# Tuning a minibinder against a BRCT domain-containing protein from Malus

Target (possibly a single domain of the protein): MTEGSSPAKTFVGVRFLLLGFDPFDKHQVRSKLVDCGGEDVAHYSPNCTHVIVDKIVYDDPVCVAARNDAKTLVTALWVHHSFDVELPIDPTWKMGPRSSHVSI

Starting binder, 73 residues: SRFSPAERRRRYRRLEREALYHIEQTRQQLAELRAAPAGGGEAERRRQEEEILEEYLAFFQRVLRLARRLLAQ

Here is the predicted structure of the unmutated complex.
């Protein structure tokens, strides 16, 4: 009765970059993503689809870059909650049609 | 699914409780932010923070609705 059960494909197609986490939180979040089909891309690039931060700070350079490049910008709660329901929940930054994310 | 039906329902109930908690906390933070005095020079910072808190609120409301839909199955 462990996380070792056959995991769903919750994060298939998610190519993620984790920024601003301490090592313990980073490991926990990364494990959930990778176990469910996510790919750790290690650096910000056109191949990166999701930027996952410890806290969204409006004018932080990485948060600005993610918005300008239309990448999905989320926190660890998105990962933990999506993992628990076994499907990717609509991300934090989607507030109707005003969002700059592609998924609008 | 990686979890048994009973485990899934326990997770969905926990998610419901956590979403309700975060909705309440976010509403309190918004109320405090809106009640605090702000000079004209801080209006943009307040608006930016309100936008982030509103987006968190919307996210947790989506989690709550999803958890309840899953529990109703």
């Amino acid at each position: 009765m462990t996380e070792g059960s056959s995991p769903a494909k919750t994060f298939v197609g998610v190519r993620f970059l984790l920024l601003g986490f301490d090592p313990f939180d980073k490991h926990q979040v990364r494990s959930k993503l990778v176990d469910c089909g996510g790919e750790d891309v290690a650096h910000y690039s056109p191949n990166c689809t999701h930027v996952i931060v410890d806290k969204i700070v409006y004018d932080d350079p990485v948060c600005v870059a993610a918005r300008n490049d239309a990448k999905t910008l989320v926190t660890a709660l998105w990962v933990h909650h999506s993992f628990d329901v076994e499907l990717p929940i609509d991300p934090t930054w989607k507030m109707g049609p005003r969002s700059s994310h592609v998924s609008i | 699914s990686r979890f048994s039906p009973a485990e899934r329902r326990r997770r969905y109930r926990r998610l419901e409780r956590e979403a309700l908690y975060h909705i309440e906390q976010t509403r309190q933070q918004l109320a405090e932010l809106r009640a605090a005095p702000a000079g004209g020079g801080e209006a943009e910072r307040r608006r930016q923070e309100e936008e982030i808190l509103e987006e968190y609120l919307a996210f947790f409301q989506r989690v709550l609705r999803l958890a309840r839909r899953l529990l109703a199955q």

The target site combines a largely hydrophobic surface (L77, W78, H81, F83, V85, I89) with acidic D84 and E86 and loops around Y58 and W93. The starting binder met it with an N-terminal loop and two helices. All structures and binding outcomes here were computed, with nothing measured in the lab.

Each design was made from the best one so far, called the parent. Residues below are the binder's unless labelled as the target's.

## 1. R2L and L70Q

Together, R2L and L70Q were predicted to impair binding severely. In the loop, L2 kept arginine's contacts with target F83 and E86 and added target P7. On helix 2, Q70 gave up leucine's packing against target V85, while F60 lost target H81. Lost hydrophobic packing is a plausible cause, but neither mutation was tested alone.

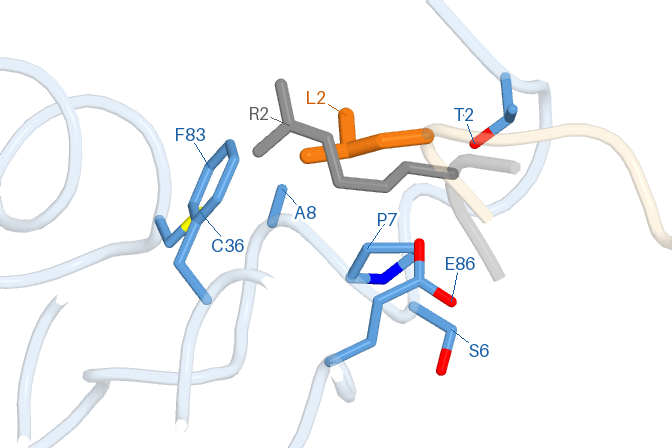
R2L near target P7, F83 and E86, with the old side chain gray, the new one orange and target residues blue. The close-ups each come from a single predicted structure, whose polar contacts are dashed; the text counts only contacts that most of the models share.

## 2. Q48G

Q48G was predicted to improve binding, and this design became the parent. Glutamine on helix 2 had rested against target Y58, which glycine only grazed. E44 gained a hydrogen bond to that tyrosine, and F60 lost target H81. Removing the side chain may have let the helix settle better against the target loop.

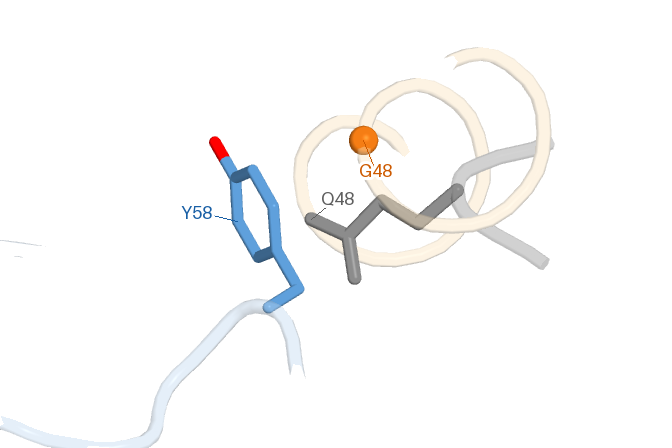
Q48G beside target Y58.

## 3. R27Q

R27Q left predicted binding essentially unchanged and was not kept. Neither side chain at this helix 1 position made lasting contact with the target, which fits the result.

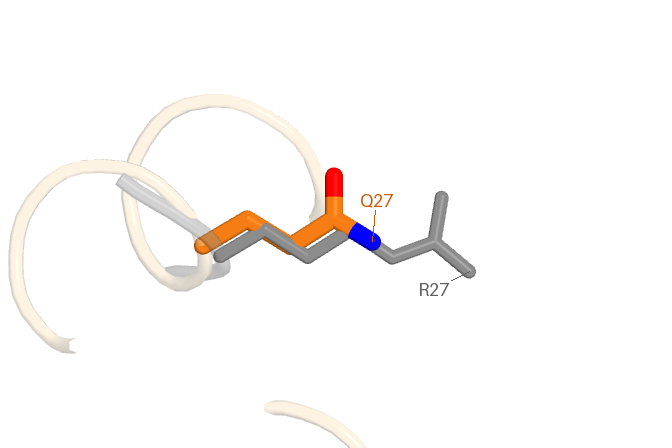
R27Q, with no target residue near enough to draw.

## 4. H22W

The H22W mutation was predicted to impair binding. Histidine on helix 1 had packed against target L77, whereas tryptophan hardly met it, and E44 lost its hydrogen bond to target Y58. The larger ring probably fitted this spot poorly.

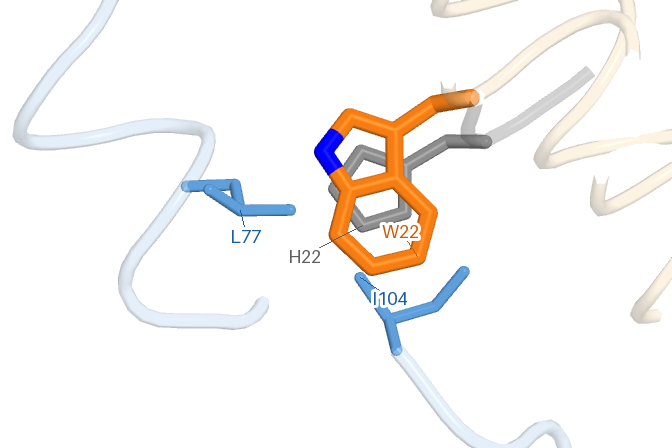
H22W with target L77 and I104.

## 5. E44V

With E44V, predicted binding stayed about level, so the parent stood. This helix 2 position traded its hydrogen bond to target Y58 for packing against target I104, and R62 picked up packing with target T92. Either the changes balanced or the hydrogen bond was worth little.

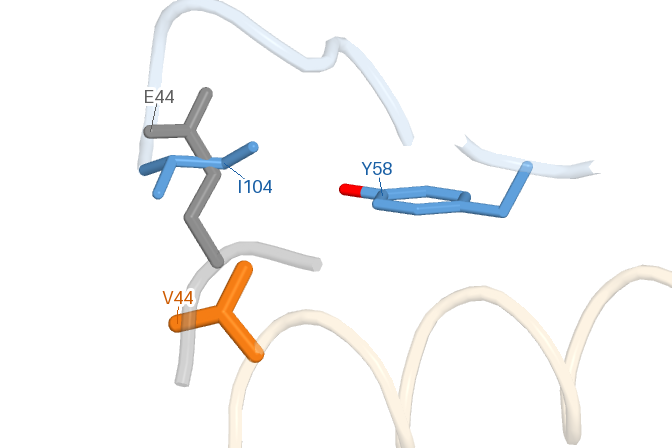
E44V with target Y58 and I104.

## 6. R11E

R11E was predicted to impair binding drastically. Arginine on helix 1 had formed a salt bridge with target D84, and glutamate would put like charges together. Repulsion is the likely explanation, although the variant could not be placed reliably on the target, leaving its contacts unknown.

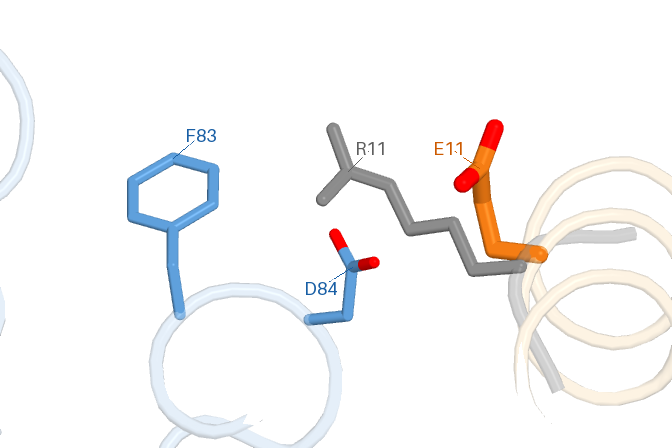
R11E laid onto the parent's pose, near target F83 and D84.

## 7. Y56W

Enlarging a helix 2 ring with Y56W was predicted to impair binding greatly. Tryptophan still packed against target I56 and T75 but lacked tyrosine's hydrogen bond to the target I56 backbone. E44 also lost its bond to target Y58, while F60 regained target H81. These shifts suggest that the extra bulk disturbed how the helix sat.

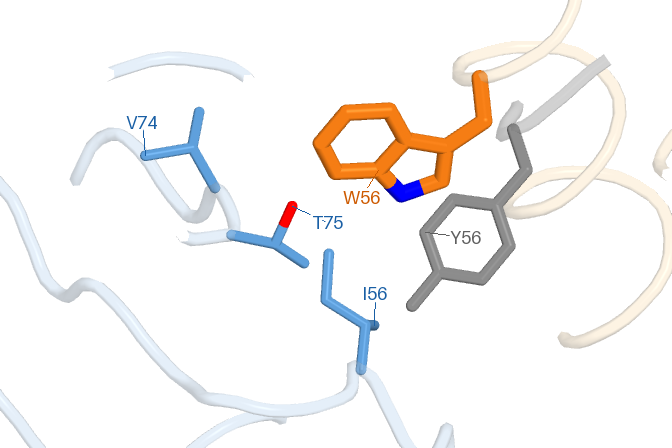
Y56W among target I56, V74 and T75.

## 8. R62N

R62N was predicted to impair binding. From helix 2, arginine had hydrogen-bonded to the backbone of target D90 and T92. Asparagine only brushed the former, probably being too short to replace those bonds. Elsewhere, R2 gained packing against target F83, and E44 lost its bond to target Y58.

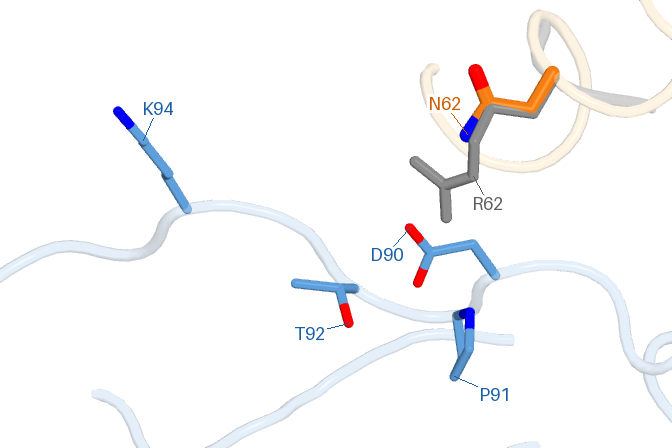
R62N beside target D90, P91, T92 and K94.

## 9. F60K

Adding a charge to helix 2 through F60K was predicted to impair binding. Phenylalanine's packing against target L77 dwindled to a marginal contact, and the bond between E44 and target Y58 disappeared. Lysine's charge may be costly beside a leucine, which offers nothing to offset partial burial.

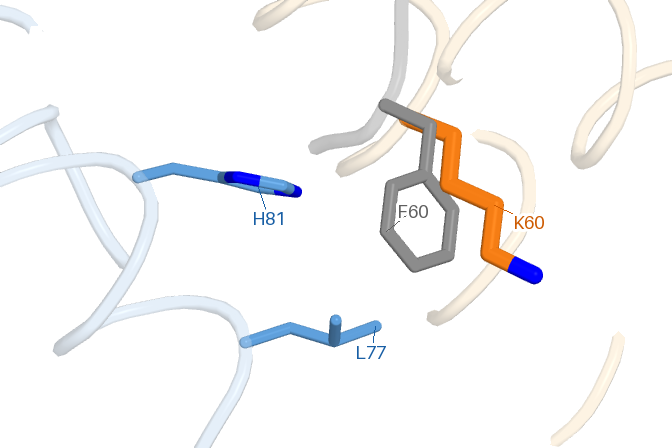
F60K near target L77 and H81.

## 10. R2M and E55G

The combination of R2M and E55G was predicted to improve binding, and both joined Q48G in the parent. M2 kept the backbone hydrogen bond to target E86 and nestled against target A8, C36 and F83, a nonpolar patch suited to methionine. On helix 2, E55 had made no stable contact, and G55 only skimmed target W93 and I104. The methionine packing is an appealing explanation, but removing the glutamate could also have contributed.

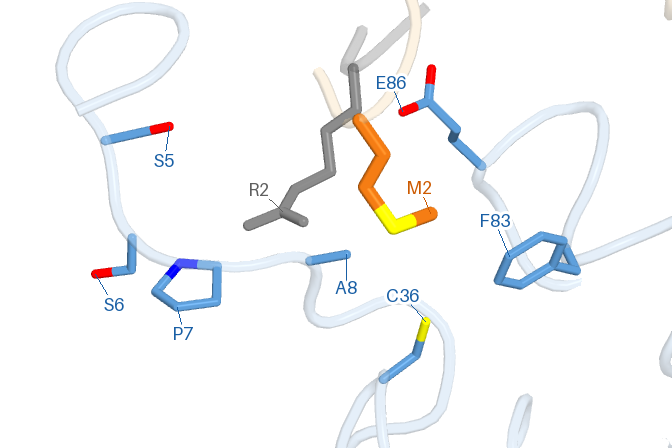
R2M with nearby target residues, including A8, C36, F83 and E86.

## 11. L66N

L66N was predicted to impair binding sharply. Leucine on helix 2 had lain against target V85 and I89, while asparagine kept only a faint contact with the latter. H22 also lost target L77. A short polar amide is presumably a poor partner for these aliphatic side chains.

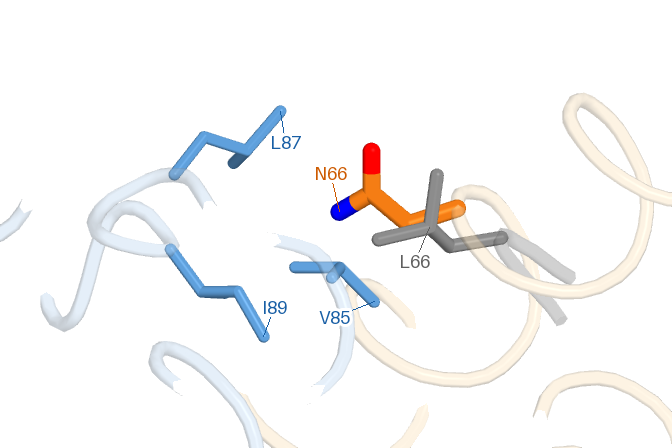
L66N facing target V85, L87 and I89.

## 12. S1A and R62L

Pairing S1A with R62L was predicted to impair binding. At the N-terminus, A1 lost serine's hydrogen bond to target E86, although R8 gained a salt bridge there. L62 still packed against target I89 but lost the packing with target D90 and the bonds to the target D90 and T92 backbone. That loss echoed R62N, though this design cannot separate the two mutations.

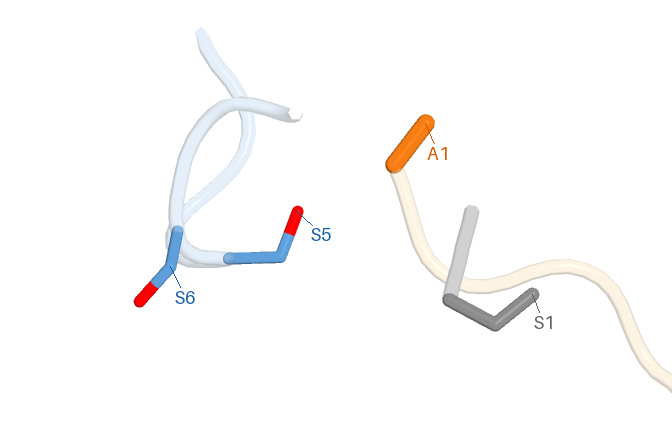
S1A near target S5 and S6, with the parent laid onto the new pose.

## 13. R62A

On its own, R62A was predicted to impair binding. Alanine retained neither the packing against target I89 and D90 nor the bonds to the target backbone. Polar, hydrophobic and small replacements had now all lost those bonds, suggesting that arginine's reach and hydrogen-bond donors mattered together.

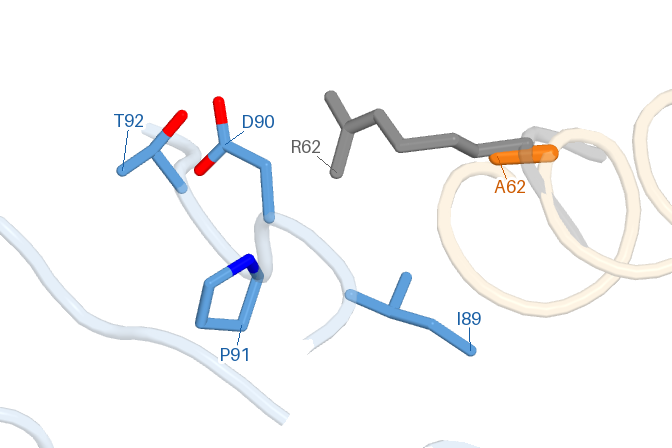
R62A beside target I89, D90, P91 and T92.

## 14. Y56L

Y56L made little difference to predicted binding and was not carried forward. Yet leucine lost tyrosine's hydrogen bond to the target I56 backbone and its packing against target I56, T75 and I104. The contacts do not explain this tolerance. It does suggest that Y56W suffered more from its size or shape than from the missing bond.

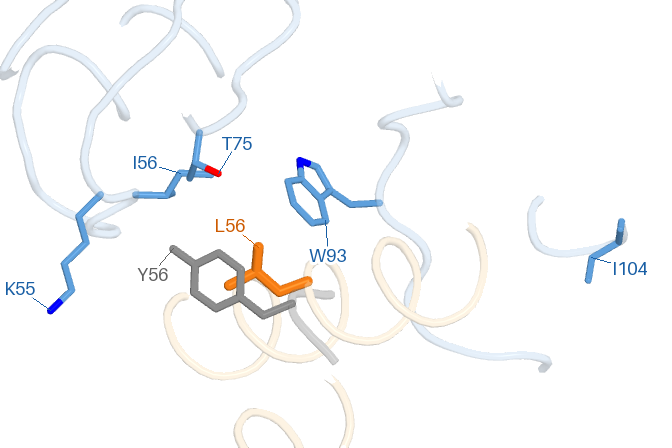
Y56L with target K55, I56, T75, W93 and I104.

## 15. E44Y and R45W

Predicted binding held about steady with E44Y and R45W, and the parent was retained. E44 had only a glancing contact with target Y58 in this parent, and Y44 found no stable partner. Next along helix 2, W45 kept arginine's packing against target D59 but lost the salt bridge, which appeared dispensable in this combination.

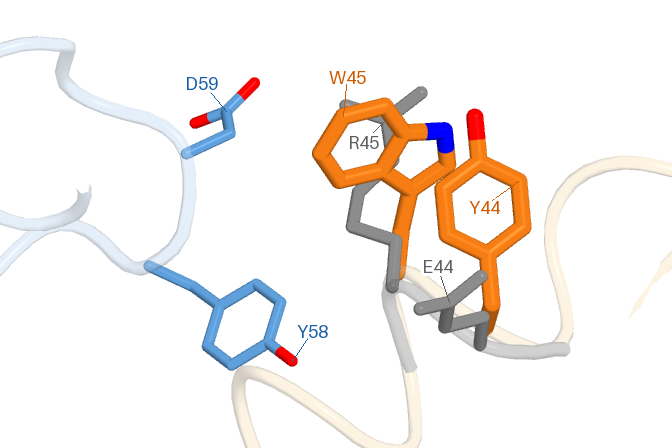
E44Y and R45W near target Y58 and D59.

## 16. F60H

F60H was predicted to improve binding and was kept. Phenylalanine had packed against target L77 and I104, whereas histidine only grazed the leucine. Elsewhere, M2 gained packing with target E86. The local contacts do not account for the gain. Unlike lysine, histidine is a compact and usually neutral ring, which may suit this position.

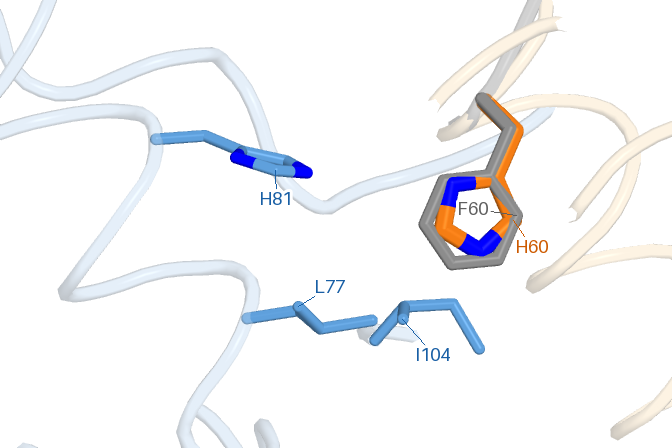
F60H near target L77, H81 and I104.

## What this target wants from a binder

Design 16 was the best overall. It carried R2M, Q48G, E55G and F60H, and was predicted to bind far better than the start, with a confidently modelled interface.

Final binder: SMFSPAERRRRYRRLEREALYHIEQTRQQLAELRAAPAGGGEAERRRGEEEILEGYLAFHQRVLRLARRLLAQ

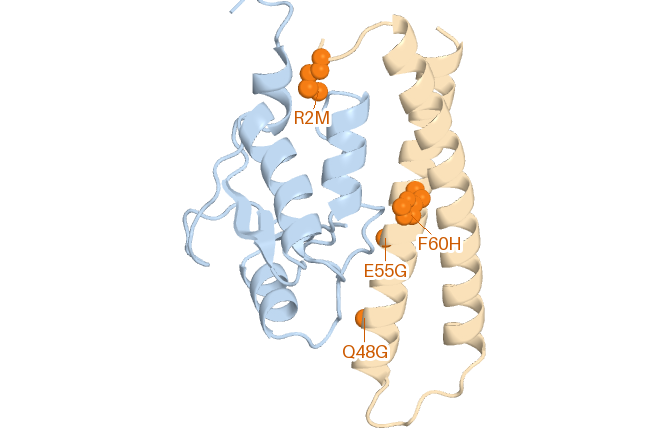
The final complex, with the target pale blue, the binder pale orange and side chains that differ from the start as orange spheres.

The predictions favored arginine at 11 opposite target D84, arginine at 62 reaching the backbone of target D90 and T92, and hydrophobic leucine at 66 over target V85 and I89. Paired mutations gave less direct support for methionine at 2 and leucine at 70. In the final model, R14 also bridged to target D84, F3 packed against target F83, and F59 lay against target W78, H81 and I89, but these positions were never varied.

Glycine at 48 and histidine at 60 were favored despite making less contact themselves, and glycine at 55 was favored alongside M2. Positions 27, 44 and 45 tolerated the changes tried, and 56 accepted leucine. The predictions argued against an acid at 11, tryptophan at 22 or 56, lysine at 60, shorter side chains at 62 and a polar amide at 66.